Editing a minibinder for a DUF6950 domain-containing protein

The starting design is an 82-residue minibinder that lays its first strand alongside a strand of the target, a DUF6950 domain-containing protein from Hyphomicrobiales. The structures and outcomes described here are likely, but unverified, predictions from a structural model.

Target sequence: MLVTFLADLARRPFRWGECDCSLIIADWWRVNHGVDPAAHLRGTYADEPACEALLAREGGRRALVTRLATSVGALPTDTPSPGDFGVVSGGVVTEMPAIMTPDGKWAVKSRRGLIVFAPAEINASWRI

Starting design: MDFELIYDAESGTLFRVQQKEDPEGIYYDMYRYYEDDSQGNAIARFIPDKDGKLSFKALNMPEDITLDDIKEVKEALNEIIN

In silico complex, binder last:
């Protein structure tokens, strides 16, 4: 359930390589489909510099999310609905993995909590 | 950009911070977060100065909410907007 997942996500501590800005998409997919597309990434980095090195090797957050979505057969969409996921930009965030909220905004997991906003750009999105 | 922050304080209380604007500028109101999307009275207001530095003004502080909670939320908000 989207509402319960987002509330639990707000409470979960941010931890690099376990629950961070990118891994929330994989957590959400697992809750819905029973498969963790990021299983191979969990525990392979433990701090921000290591995460940034991983992202550089992957070509950035958008490239990583695209590869993970493709690996599990997620269908791209130009018209996302609540619960769909993607990569969004605007204001305080650039190309961040996010989940669409029930009211049509997008939620991003940050070190300091869950940020919910209307993005300036949806760089890519997929159906859950 | 119109955003909100949902913050899990060390006390175990979830807070919601909503960006707002009036003719005098942008400010941020702090609320207790409820999963049913209900909203009580604003606990505190954070107001940026010309340099973006936040001060706060207590508005309605329930007995179980502390100044440490407000300071935690202020630090988290500051890290996001600056």
């Amino acid at each position: 359930m989207l509402v319960t997942f987002l509330a639990d996500l707000a409470r979960r501590p941010f931890r690099w390589g376990e629950c961070d800005c990118s891994l929330i998409i994989a957590d959400w997919w697992r809750v819905n489909h029973g498969v963790d597309p990021a299983a191979h990434l969990r525990g392979t980095y433990a701090d921000e510099p290591a995460c940034e090195a991983l992202l550089a090797r992957e070509g950035g957050r958008r490239a990583l999310v695209t590869r993970l979505a493709t690996s599990v057969g997620a269908l791209p969409t130009d018209t996302p609905s609540p619960g769909d996921f993607g990569v969004v930009s605007g204001g305080v965030v650039t190309e961040m993995p996010a989940i669409m909220t029930p009211d049509g905004k997008w939620a991003v997991k940050s070190r300091r909590g869950l940020i919910v906003f209307a993005p300036a750009e949806i760089n890519a999105s997929w159906r859950i | 950009m119109d955003f909100e922050l949902i913050y899990d304080a060390e006390s175990g209380t979830l807070f919601r911070v909503q960006q707002k604007e009036d003719p005098e500028g942008i400010y941020y109101d702090m609320y207790r977060y409820y999963e049913d999307d209900s909203q009580g009275n604003a606990i505190a207001r954070f107001i940026p100065d010309k340099d973006g530095k936040l001060s706060f003004k207590a508005l309605n502080m329930p007995e179980d909410i502390t100044l440490d909670d407000i300071k935690e939320v202020k630090e988290a908000l500051n890290e996001i907007i600056n």

Binder Glu4 and Ile6 form backbone hydrogen bonds with target Val116 and Leu114. Binder Ile6, Asp8, Leu14 and Glu35 meet a target helix at Ala7, Ala10 and Arg11, while the binder's helix rests against target Arg112, Val92 and Ile115. Every edit is to the binder, and each design is compared with the running best, initially this one.

Q: Binder Ile6 packs against target Ala10 and Leu114. Does I6N weaken or strengthen predicted binding?

A: Neither; it's steady, and the starting design remains the running best. Asn6 loses both packing contacts, and binder Glu35 leaves target Ala7. The backbone hydrogen bond to Leu114 survives, which may explain why a polar side chain is tolerated.

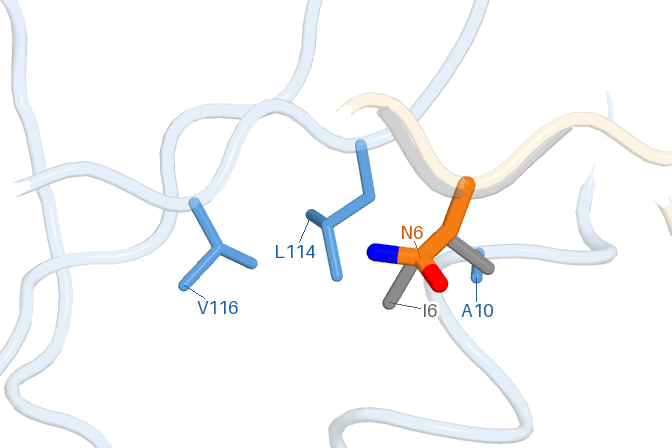
I6N with target Ala10, Leu114 and Val116, showing the old side chain in gray, the new one in orange and target residues in blue. Here and below, any dashes link polar atoms that lie close in one sampled model; a bond that most other predictions lack is treated as absent in the text.

Q: Binder Glu4 touches target Val116 through both packing and a backbone hydrogen bond. What does E4D do to predicted binding?

A: Nothing notable, so the edit is left behind. The shorter Asp4 gives up the packing but keeps the hydrogen bond, and binder Met1 picks up target Gly90, Pro119 and Ala120. The backbone probably matters more than side-chain length here.

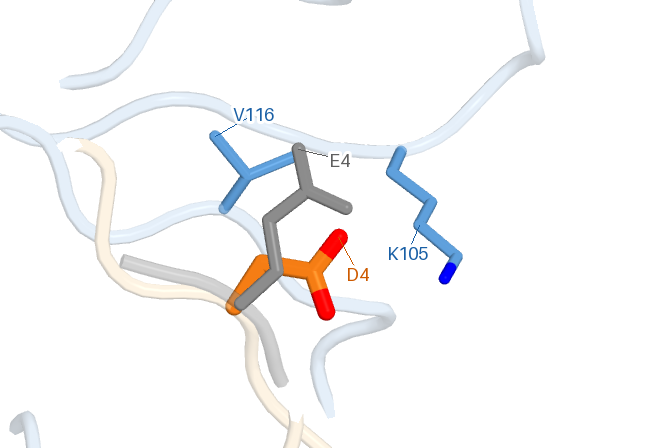
E4D with target Lys105 and Val116.

Q: Binder Ile6 lies against target Ala10 and Leu114. Does I6L compromise recognition of the target?

A: No, predicted recognition improves, and this becomes the running best. Leu6 keeps the same contacts, and binder Leu14 now also reaches Ala10. Leucine branches farther from the backbone than isoleucine, which may let the two binder residues fit better around that small methyl group.

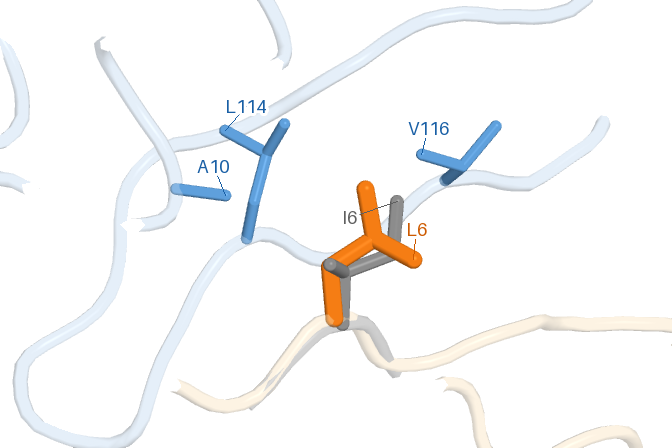
I6L with target Ala10, Leu114 and Val116.

Q: Binder Glu79, in the helix, packs against target Arg112 and forms a salt bridge with it. If the binder carried E79Y, would its binding get stronger?

A: No, it is predicted to weaken instead, and Glu79 stays. Tyr79 finds no lasting contact, and binder Leu5, Leu6 and Ala76 each lose one. Binder Asp8 gains hydrogen bonds to Arg112 and Glu35 pairs with target Arg11, but these apparently cannot make up for the lost charge pair and packing.

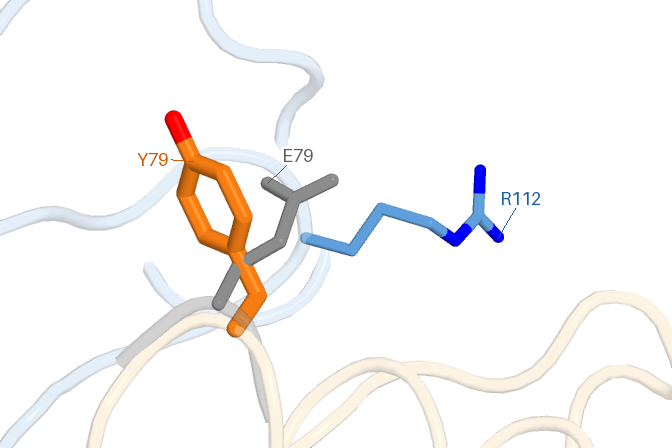
E79Y with target Arg112.

Q: Binder Leu14, on the second strand, touches target Ala10 and Arg11. Does L14I weaken or strengthen predicted binding?

A: It weakens it, so Leu14 is retained. Ile14 still meets Arg11 but misses Ala10. The two side chains are equally large and similarly hydrophobic, so shape is the likely cause.

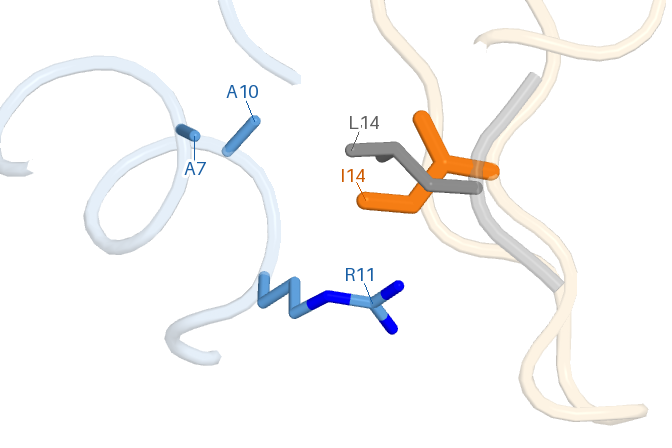
L14I with target Ala7, Ala10 and Arg11.

Q: Binder Asp8 rests against target Arg11. What does D8R do to predicted binding?

A: Binding holds steady in the model, and the running best is unchanged. Arg8 keeps the packing and hydrogen-bonds to the backbone of Arg11, while binder Glu35 forms a salt bridge with that arginine. Tolerating a charge reversal suggests that position 8 does not depend on charge pairing.

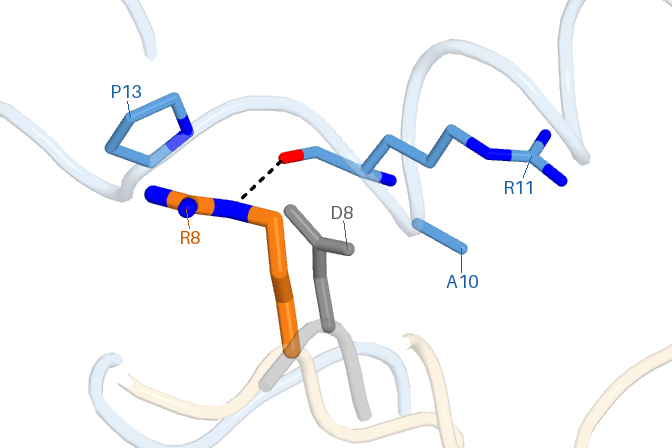
D8R with target Ala10, Arg11 and Pro13.

Q: Binder Glu35 touches target Ala7, Glu79 pairs with target Arg112, and Ile80 packs against Arg112 and Ile115. Do E35V, E79K and I80V together compromise recognition?

A: Yes, predicted recognition is badly compromised, and all three are dropped. The model can no longer place the binder reliably. Lysine could repel Arg112 and valine offers less packing surface than isoleucine, but no single edit can be blamed.

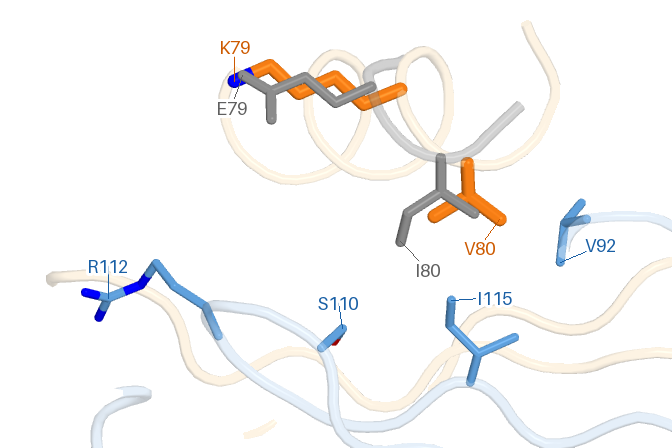
I80V and E79K with target Val92, Ser110, Arg112 and Ile115.

Q: In the running best, binder Met1 touches target Gly91 and Phe117, Phe3 also touches Phe117, and Glu4 lies against target Val116. If the binder carried M1I, F3I and E4N, would its binding get stronger?

A: No, it is expected to weaken greatly, and none is kept. No trustworthy binding arrangement emerges. The edits may unsettle the start of the paired strand, though their effects cannot be separated.

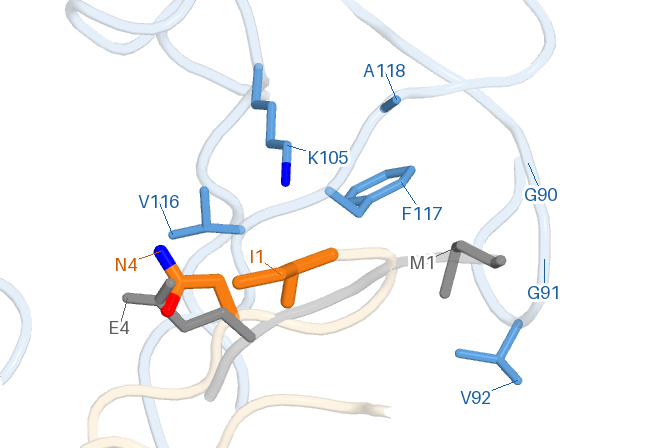
E4N and M1I, laid onto the earlier design's pose, with target Gly91, Val92, Lys105, Val116 and Phe117.

Q: Binder Asp2 grazes target Val116, Phe117 and Ala118, Leu6 packs against target Ala10 and Leu114, and Asp8 meets target Arg11. Do D2N, L6D and D8E weaken or strengthen predicted binding?

A: They weaken it sharply and are discarded. The binder shifts, Asn2 and Glu8 make no lasting contact, and Asp6 keeps only its backbone hydrogen bond. Binder Leu14 loses Ala10 and Arg11, and Ile80 loses target Arg112. Since neutral asparagine was tolerated at position 6, a charge in that nonpolar patch is a plausible culprit, though it is never tested alone.

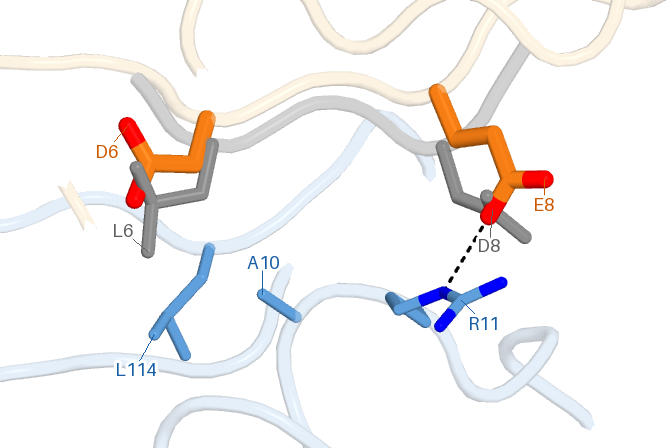
L6D and D8E with target Ala10, Arg11 and Leu114.

Q: Binder Glu72, in the helix, only brushes target Arg112. What does E72D do to predicted binding?

A: Nothing notable, and Glu72 remains. Asp72 is just as peripheral, although binder Tyr7 gains a hydrogen bond to Arg112. Keeping the charge at so marginal a position probably changes little.

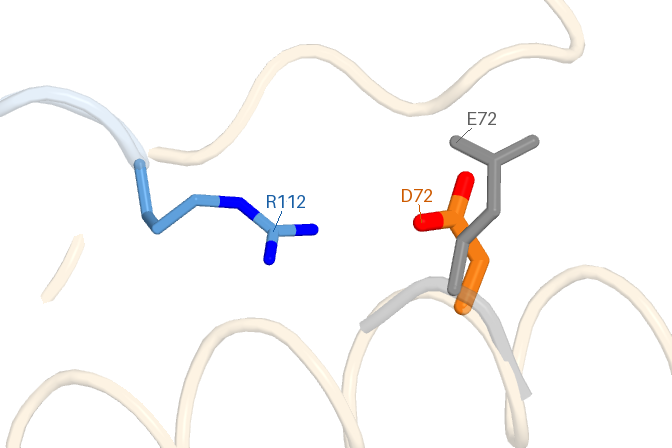
E72D with target Arg112.

Q: Binder Ala76 sits against target Arg112. Does A76L compromise recognition?

A: Yes, severely in the prediction, so alanine stays. The model finds no convincing placement for the binder. A methyl group probably lets the helix approach Arg112 closely, where leucine would crowd it.

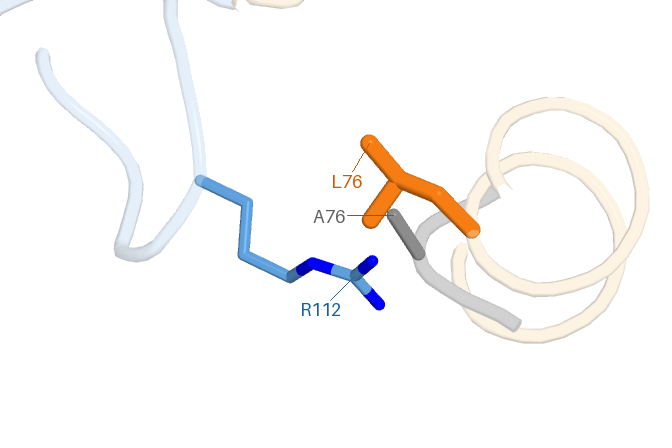
A76L with target Arg112.

Q: Binder Leu5, on the first strand, packs against target Gly113. If the binder carried L5N, would its binding get stronger?

A: No, predicted binding becomes far weaker, and the edit is dropped. The binder's position turns uncertain. Glycine has no side chain, so leucine probably covers the space above it, where a polar amide would pack poorly and be costly to bury.

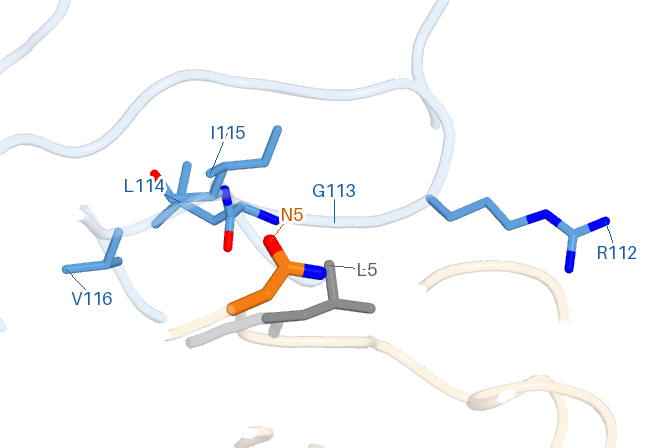
L5N with target Arg112 through Val116.

Q: Binder Ile80 packs against target Arg112 and Ile115. Does I80Y weaken or strengthen predicted binding?

A: It weakens it greatly, and Ile80 is retained. Tyr80 touches only Ile115, binder Ala76 and Glu79 lose their packing with Arg112, and Leu5 leaves target Gly113. Binder Asp8 gains hydrogen bonds and a salt bridge to Arg112, yet the bulky ring seems to cost more by disturbing the helix's fit.

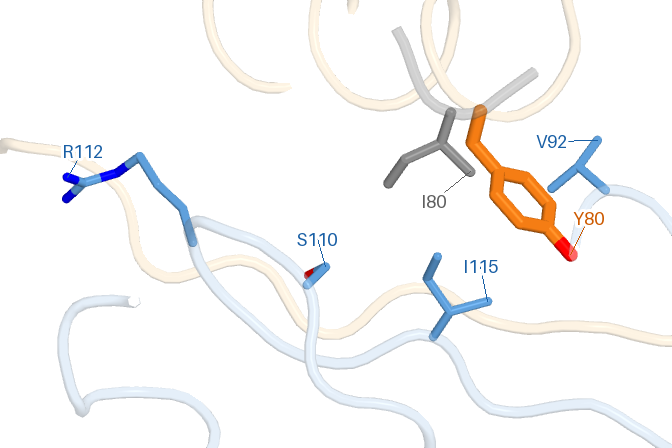
I80Y with target Val92, Ser110, Arg112 and Ile115.

Q: Binder Asp8 still lies against target Arg11. What does D8F do to predicted binding?

A: It strengthens it, giving a new running best that carries I6L and D8F. Phe8 touches the same arginine, so the contacts alone do not explain the gain. A flat ring may cover arginine's long side chain better than either aspartate or arginine does, perhaps with a cation–π attraction.

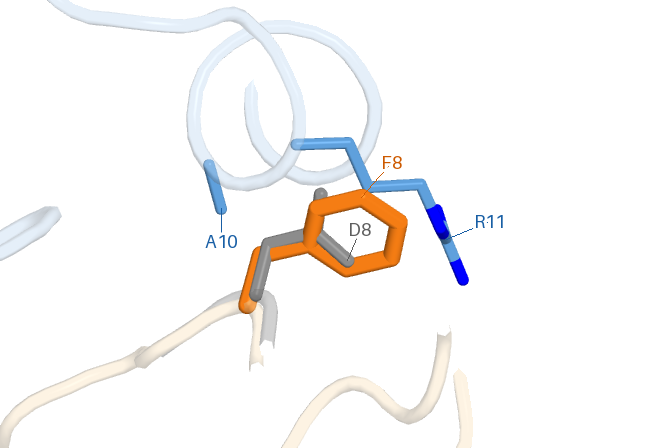
D8F with target Ala10 and Arg11.

Q: Binder Met1 now touches target Val92, Phe3 skims target Ile115, Val116 and Phe117, and Leu5 covers target Gly113. Do M1N, F3L and L5F compromise recognition?

A: No, predicted recognition improves, and all three join the running best. Asn1 has no lasting contact, Leu3 remains peripheral, and Phe5 reaches target Arg112 as well as Gly113. Binder Asp2 gains a backbone hydrogen bond and Glu4 a salt bridge, both with target Lys105, while Ile80 loses Arg112. Broader hydrophobic cover at position 5 would fit the L5N result, but the credit belongs to the group.

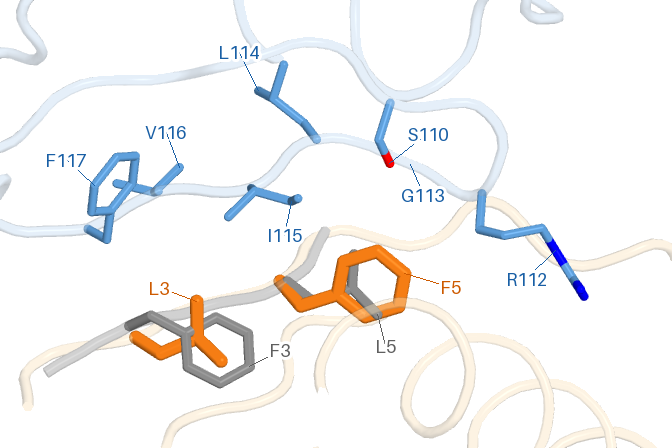
L5F and F3L with target Ser110 and Arg112 through Phe117.

Q: Binder Met61, in a loop, has no lasting contact with the target. If the binder carried M61L, would its binding get stronger?

A: No, predicted binding stays about the same, and Met61 remains. Leu61 makes no lasting contact either, so this conservative swap probably leaves the interface undisturbed.

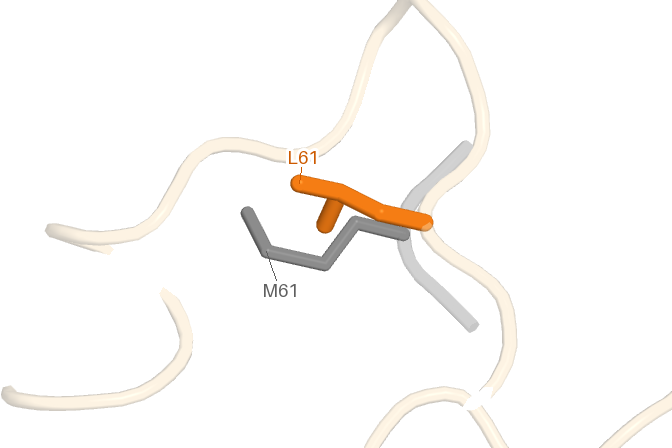
M61L, with no target residue close enough to be drawn.

The overall best design carries M1N, F3L, L5F, I6L and D8F. Its interface is modelled with confidence, and its predicted binding is far better than that of the starting design.

Final design: NDLEFLYFAESGTLFRVQQKEDPEGIYYDMYRYYEDDSQGNAIARFIPDKDGKLSFKALNMPEDITLDDIKEVKEALNEIIN

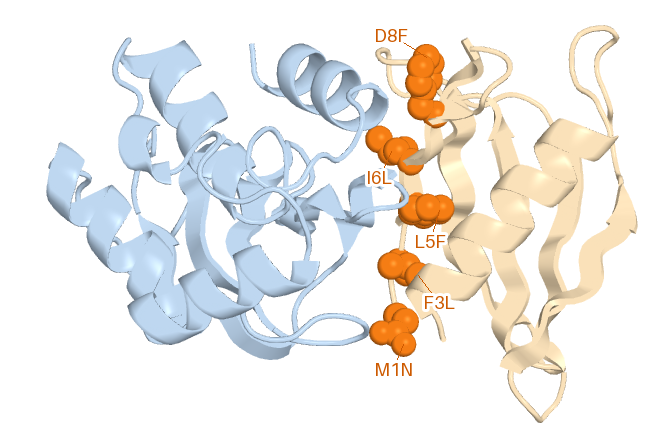
The whole final complex, with the target in pale blue, the binder in pale orange and side chains that differ from the start as orange spheres.

For this target, the predictions favor a binder strand whose positions 4 and 6 pair backbone to backbone with target Val116 and Leu114. They favor a hydrophobic residue at binder position 5 over target Gly113, leucines at 6 and 14 around target Ala10, and an aromatic ring at 8 against target Arg11. In the binder's helix, they favor a small residue at 76 and glutamate at 79, both facing target Arg112, with isoleucine at 80 against target Ile115. Binder positions 61 and 72 tolerate conservative swaps.

The predictions argue against bulkier side chains at binder positions 76 and 80, a small polar one at 5, isoleucine at 14 and giving up the salt bridge at 79. Less certainly, they also discourage a negative charge at 6.